# Minibinder mutations against a PPOX class F420-dependent oxidoreductase

Target, a TIGR03668 family PPOX class F420-dependent oxidoreductase from a Nitrososphaerota archaeon: MFRGDNPVLLLNEEAESYLRTKERGFLATMGKEGPTVIPVCFAYESGKIYSAIDRKPKSGRELARVKNIKKNPRVAFILDTYSDDWRRLSYLLVHGKASLVREPSEEGRAKELLLSKYPQYRWLGLDGSRTIRVTIESLKFWKFQPEASPG

Starting binder, 87 residues: QRRRREEMEELYDQLREAISRIRKLLDSDDENEEQNEFKMFMLMHKLQRLMRQLRRLLRAEGGGGGEEAIEEIFRRLDDDDDHHHHQ

In silico complex, binder last:
């Protein structure tokens, strides 16, 4: 048994905590032949979600998600908690606009956030990487609620 | 104890292996970009789980907070003695 829709139209502390702590998310972009959805590592601050792009394009080809957001910046982003114990299910669905970060100071801050959240980037390195920024426009947060609210 | 030490050593070995695979992917000129991105994503999350397990074991041995455990992990991996530096 699950279902519940407790949309949060504005960011609140619970939604922000979810964005700060969840380890992976799924970014949906609109491609020429339909939507593309991929898993990403990401960091959050102040209404923005940041994800690092591979350090260099291989063979000179651009990643699909970068091509997609350049043509259509509208994206969706979802975080979820799945468990075989369905009482522990939750999700956060984000709609917003994505673009590549241009400002060096914002790029540096985004990389700091990613390093803090994923210390393994220390070995991977973020030199030469680019950053996608999703600016959040709306979100829905849902969490399983017990049969009755605690008194 | 000896069992806890063996568990940590196994985790460090798995961590080194995952890092080696990531470095190979970064150096690859492979045309399968989406497949490589997924492999990278999976390895990143494997590293995160391994680091979390090591942090838990290090705290249980009376270590400090999370940052001290992370620095110990980095120190151990940066020390080439565990990577057979002179082989």
């Amino acid at each position: 048994m699950f279902r519940g829709d407790n949309p949060v139209l504005l960011l609140n502390e619970e939604a922000e905590s979810y964005l700060r702590t969840k380890e992976r998310g799924f970014l949906a972009t609109m491609g020429k032949e339909g939507p593309t959805v991929i898993p990403v590592c990401f960091a959050y601050e102040s209404g923005k979600i940041y994800s690092a792009i591979d350090r260099k394009p291989k063979s000179g080809r651009e990643l699909a998600r970068v091509k997609n957001i350049k043509k259509n910046p509208r994206v969706a982003f979802i975080l979820d908690t799945y468990s075989d114990d369905w009482r522990r299910l939750s999700y956060l669905l984000v709609h917003g606009k994505a673009s590549l970060v241009r400002e060096p100071s914002e790029e540096g801050r985004a990389k700091e956030l990613l390093l803090s959240k994923y210390p393994q980037y220390r070995w991977l390195g973020l030199d030469g990487s680019r950053t996608i920024r999703v600016t959040i426009e709306s979100l829905k947060f849902w969490k399983f609620q017990p049969e009755a609210s605690p008194g | 104890q000896r069992r806890r030490r063996e568990e940590m050593e196994e985790l460090y070995d798995q961590l080194r292996e995952a890092i080696s695979r990531i470095r190979k992917l970064l150096d690859s000129d492979d045309e399968n970009e989406e497949q490589n991105e997924f492999k990278m994503f999976m390895l990143m999350h494997k590293l995160q789980r391994l680091m979390r397990q090591l942090r838990r074991l290090l705290r249980a041995e009376g270590g400090g907070g999370g940052e001290e455990a992370i620095e110990e992990i980095f120190r151990r991996l940066d020390d080439d003695d565990d990577h057979h530096h002179h082989q």

The site combines a largely nonpolar stretch from target Tyr118 to Leu124, a strand carrying Pro39 and Val40, and charged residues including Glu23, Asp54 and Arg65. The binder's helix 2 spans the site, while helices 1 and 3 gather around target Trp123.

All structures and outcomes are computed, not measured. Each trial mutates the baseline, meaning the best design so far.

## 1. Q1S

The Q1S variant's predicted binding parallels the baseline's. Neither glutamine nor serine at the binder's N-terminus holds a steady target contact, so the mutation has little to act on. It is not kept.

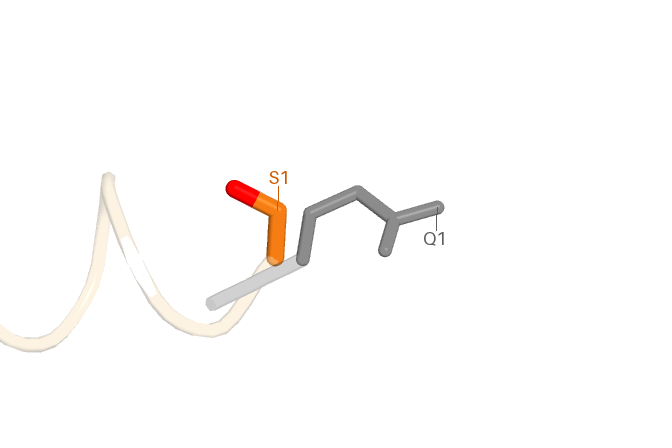
Q1S, with no target residue near enough to draw; close-ups show old side chains in gray, new ones in orange and target residues in blue. In every panel, a dashed line is a polar contact in that particular model; the text follows the consensus of the predictions, so the two can differ.

## 2. M44I + H45R

Owing to M44I + H45R, the modelled complex weakens sharply. In helix 2, Met44 originally rests against target Cys41, Gln120, Tyr121 and Leu124, and His45 against target Glu23, Arg24 and Cys41. The variant cannot be placed reliably. Branched isoleucine may fit poorly, or arginine may repel target Arg24. Both are discarded.

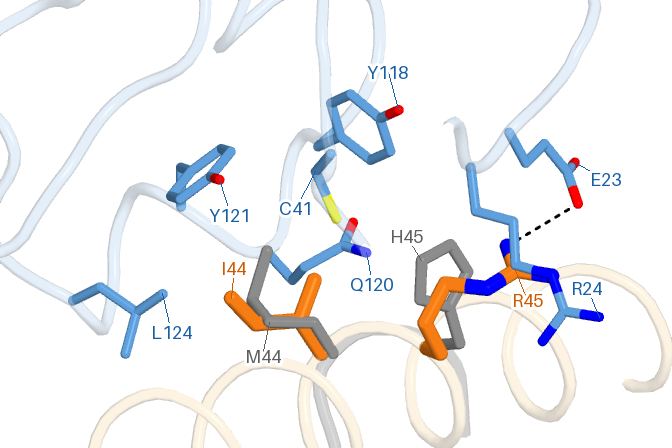
M44I + H45R among target Glu23, Arg24, Cys41, Gln120, Tyr121 and Leu124.

## 3. L77K

In a word, the prediction for L77K is neutral. Leu77 in helix 3 touches target Trp123, whereas lysine finds no lasting partner. Binder Ile70 now meets that ring, perhaps compensating. The baseline stands.

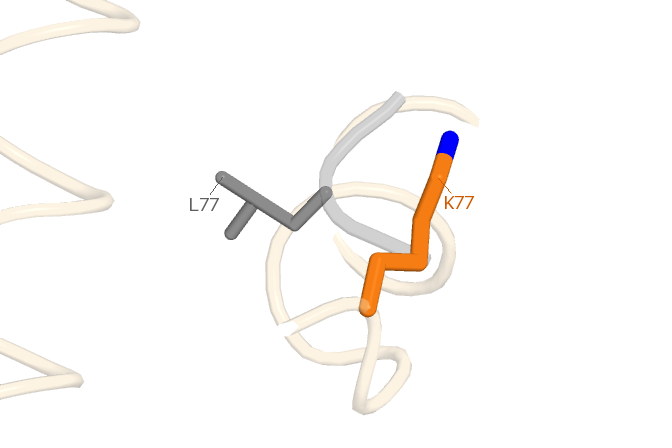
L77K, with the old binder overlaid on the new pose and no target residue within drawing range.

## 4. L15E + E71D

L15E + E71D seems binding-neutral in the model. Position 15 in helix 1 only grazes target Trp123 with either side chain. In helix 3, the shorter Asp71 preserves the salt bridge to target Arg122. Neither mutation is kept.

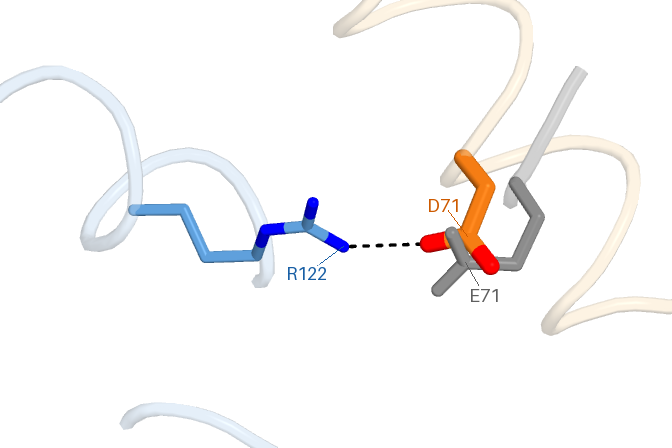
E71D beside target Arg122.

## 5. E37D

With E37D in the binder, predicted affinity rises. Glu37 in helix 2 touches target Leu63 and pairs with target Arg65, but lies near the negative charge of target Asp54. Aspartate keeps the favorable contacts and withdraws from Asp54, probably easing repulsion. E37D enters the baseline.

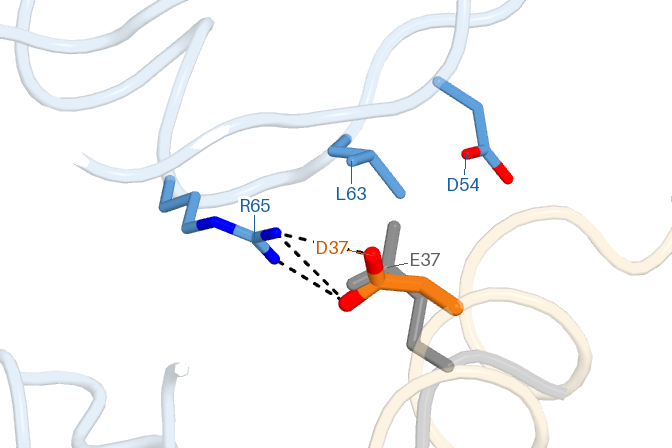
E37D with target Asp54, Leu63 and Arg65.

## 6. F38M + L47Q

The F38M + L47Q variant is predicted to underperform the baseline by a wide margin. In baseline helix 2, Phe38 brushes target Pro39 and Leu47 leans on target Gln120. No dependable binding arrangement emerges for the variant. Losing the ring or making position 47 polar could be responsible, and both mutations are dropped.

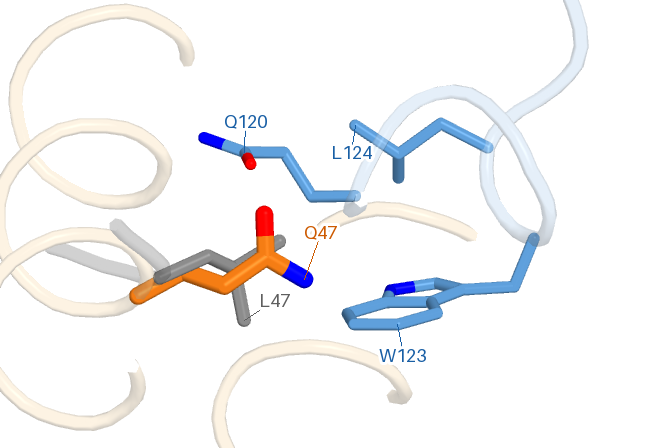
L47Q near target Gln120, Trp123 and Leu124.

## 7. F38W + F74L

Owing to F38W + F74L, the modelled complex strengthens. Where Phe38 only skims target Pro39, tryptophan covers target Phe26, Ile38 and Pro39 and hydrogen-bonds to the backbone of target Val37. In helix 3, Leu74 retains target Trp123 but gives up phenylalanine's contacts with target Pro119 and Arg122.

The binder also shifts, bringing its Ile22 and Arg23 onto target Trp123. The larger ring and its NH donor plausibly explain the gain, though F74L may contribute. Both are carried forward.

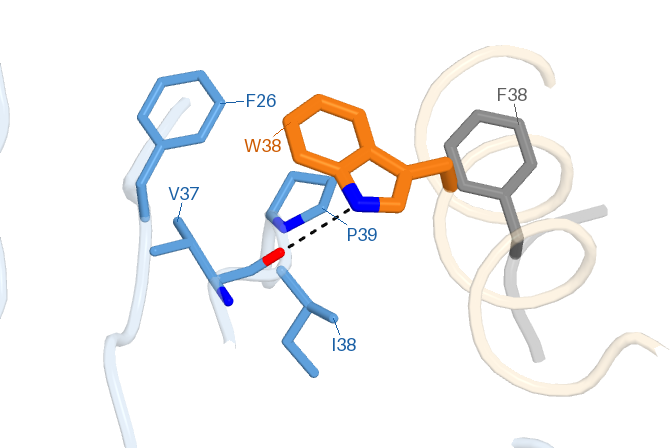
F38W with target Phe26, Val37, Ile38 and Pro39.

## 8. E33Q + R52H

The one-word prediction for E33Q + R52H is worse. Glu33 in helix 2 hydrogen-bonds to target Arg55 and the backbone of target Ala64. Glutamine bonds to the backbone of target Arg61 instead. Further along the helix, His52 replaces arginine's salt bridge to target Glu23 with a hydrogen bond. Either lost charge could matter, and the pair is dropped.

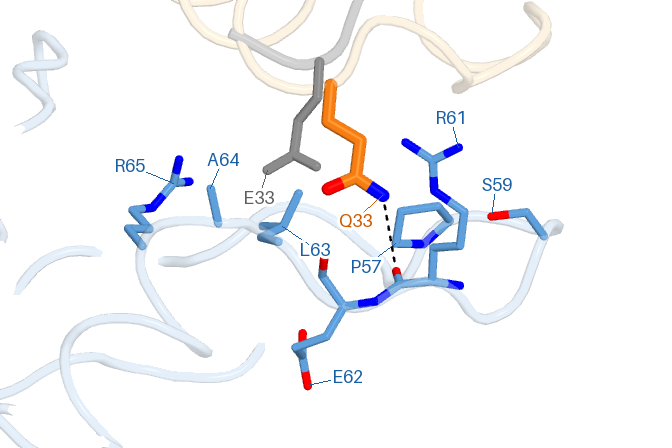
E33Q beside the target segment from Arg61 to Arg65.

## 9. L25P + R52Y

L25P + R52Y seems to hurt modelled binding badly. Leu25 has only a glancing contact with target Arg55, and proline has no steady one and probably distorts helix 1. Tyr52 forfeits the salt bridge to target Glu23. Binder Trp38 also loses its bond to target Val37. Neither mutation is kept.

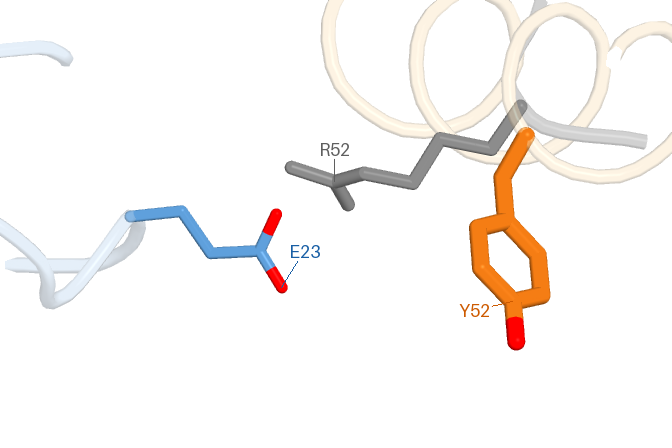
R52Y near target Glu23.

## 10. L26A + R52K

With L26A + R52K in the binder, predicted affinity falls. Leu26 in helix 1 reaches target Leu124, which the small alanine does not. Lys52 maintains the salt bridge to target Glu23, so lost nonpolar packing is the likelier cause, though it is not tested alone. The baseline stands.

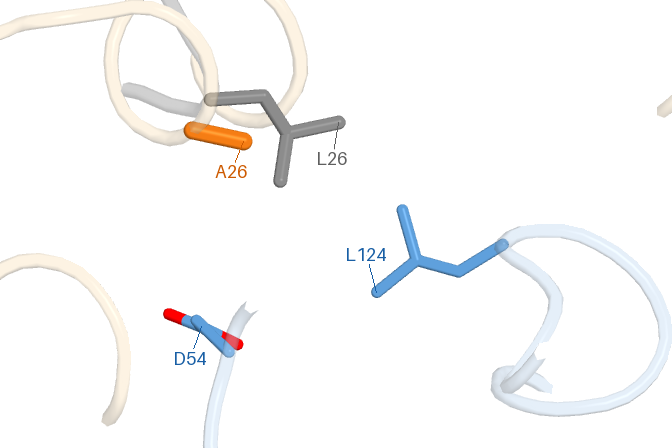
L26A with target Asp54 and Leu124.

## 11. L25V + E33S

The L25V + E33S variant's predicted binding matches the baseline's. Val25 gives up only a marginal contact with target Arg55. Ser33 loses glutamate's contacts with target Leu63 and Ala64, but keeps the backbone bond to Arg55 and adds another hydrogen bond to it. Position 33 apparently need not be charged. The pair is not adopted.

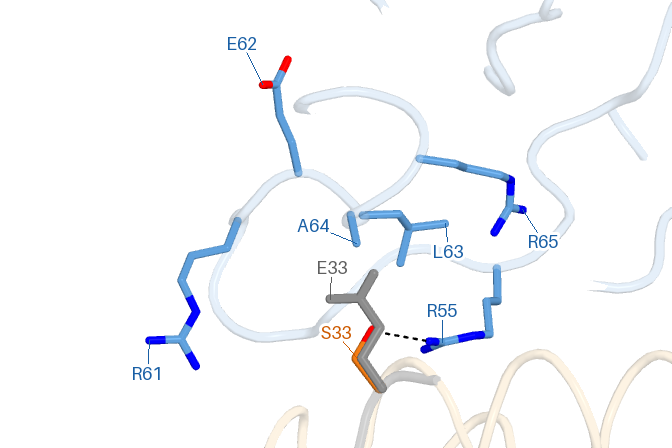
E33S with target Arg55, Leu63 and Ala64.

## 12. M40I

Owing to M40I, the modelled complex weakens. Met40 in helix 2 lies along target Asp54 and Arg55, while isoleucine scarcely reaches Arg55. Binder Phe41 also loses target Cys41. A long, flexible side chain seems to fit here better than a branched one, and methionine stays.

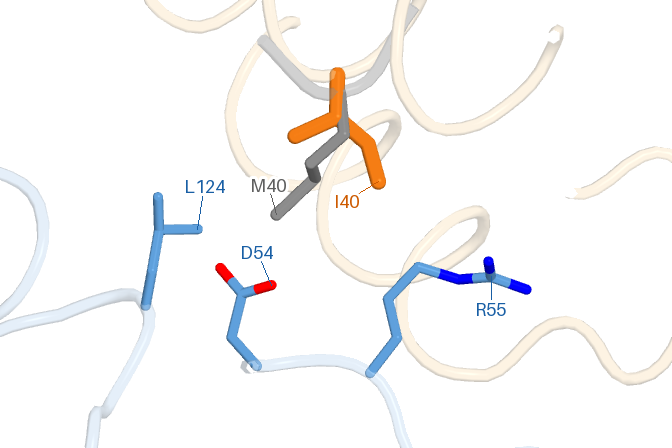
M40I with target Asp54, Arg55 and Leu124.

## 13. R23L

Put briefly, the prediction for R23L is much worse. Arg23 in helix 1 lies against target Trp123, while leucine merely grazes target Leu124. Binder Ile22 leaves Trp123, and binder Trp38 loses its bond to target Val37. Arginine suits an aromatic face, but that contact also vanishes in the neutral trial 11, so it does not fully explain the drop. Arginine stays.

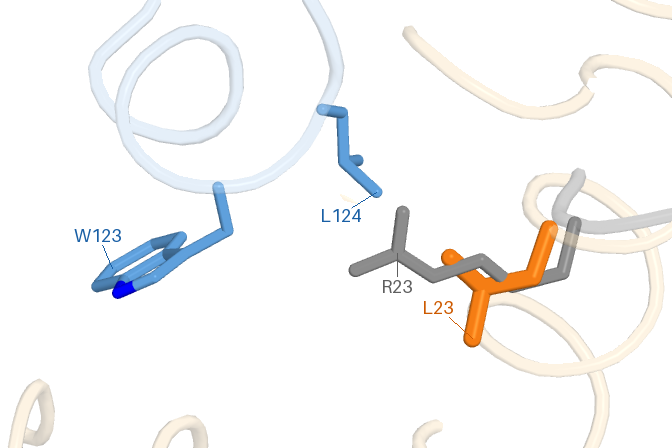
R23L with target Trp123 and Leu124.

## 14. W38L + M44N

W38L + M44N seems to cost a great deal of modelled binding. Leu38 retains target Ile38 and Pro39 but misses target Phe26 and cannot donate tryptophan's hydrogen bond. Asn44 adds a hydrogen bond to target Gln120 but loses methionine's contacts with target Tyr121 and Leu124. Both mutations shrink the nonpolar interface, a likely cause, and both are dropped.

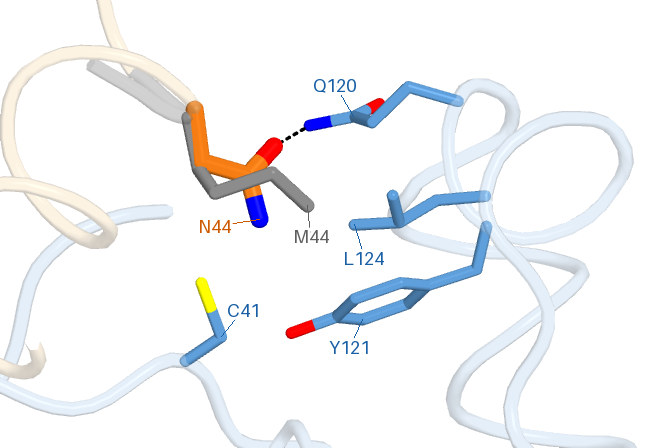
M44N with target Cys41, Gln120, Tyr121 and Leu124.

## 15. M44N + R52Y

With M44N + R52Y in the binder, predicted affinity falls steeply. Asn44 hydrogen-bonds to target Gln120 but no longer packs against it, Tyr121 or Leu124. Tyr52 again leaves target Glu23 without its salt bridge. The two losses cannot be separated, and the baseline stands.

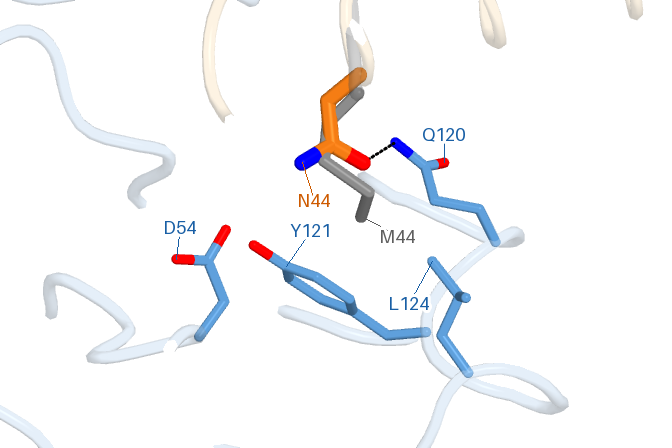
M44N near target Asp54, Gln120, Tyr121 and Leu124.

## 16. H45M + R52K

The H45M + R52K variant is predicted to outperform the baseline. His45 touches target Arg24, whereas methionine settles against target Tyr118, a good partner for a flexible nonpolar chain. Lys52 preserves the salt bridge to target Glu23, and binder Glu71 gains one to target Arg122. Met45 is a plausible source of the gain, but is not tested alone. Both mutations are kept.

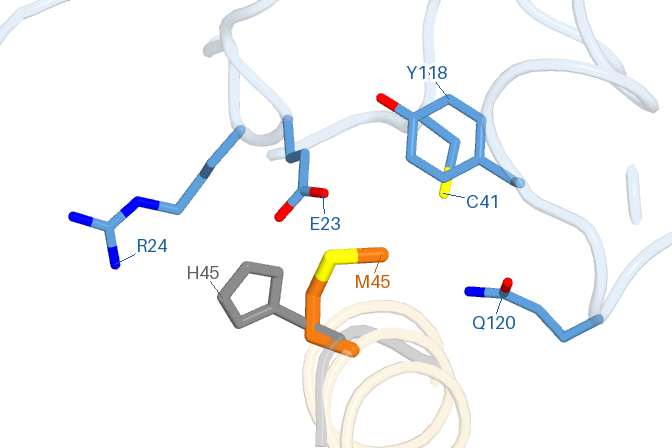
H45M with target Glu23, Arg24, Cys41, Tyr118 and Gln120.

## Final design

The best design carries E37D + F38W + H45M + R52K + F74L. Its interface is modelled with confidence, and its predicted binding is far better than the starting binder's.

Final sequence: QRRRREEMEELYDQLREAISRIRKLLDSDDENEEQNDWKMFMLMMKLQRLMKQLRRLLRAEGGGGGEEAIEEILRRLDDDDDHHHHQ

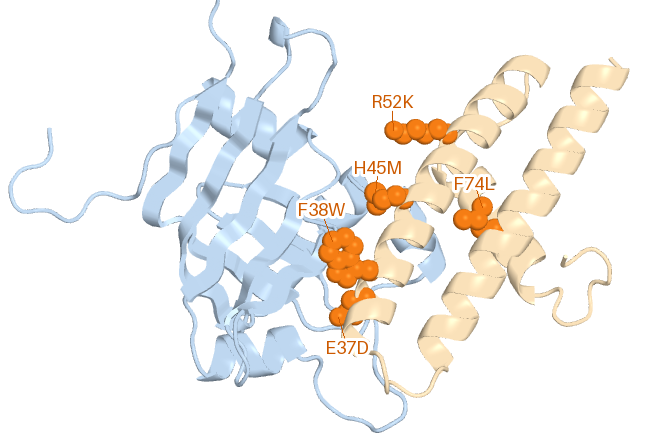
The final complex, with the target pale blue, the binder pale orange and side chains that differ from the start as orange spheres.

## What the target wants

The predictions favor a largely nonpolar face on binder helix 2. Trp38 covers target Phe26, Ile38 and Pro39 and bonds to the Val37 backbone, while binder Phe41 spans target Pro39 to Cys41. Flexible methionines suit position 40 against target Arg55, position 44 against target Tyr121 and Leu124, and position 45 against target Tyr118. Binder Ile19, Ile22, Arg23, Leu47 and Leu74 surround target Trp123.

Around this core, the predictions favor a short acid at binder position 37, paired with target Arg55 and Arg65, and lysine or arginine at 52 for target Glu23. Binder positions 1, 15, 33 and 77 appear more tolerant.

The clearest changes to avoid are isoleucine at 40 and leucine at 23, each predicted to weaken binding alone. Paired mutations also argue, less directly, against proline in helix 1, alanine at 26, smaller residues at 38, branched or polar residues at 44, and loss of the positive charge at 52.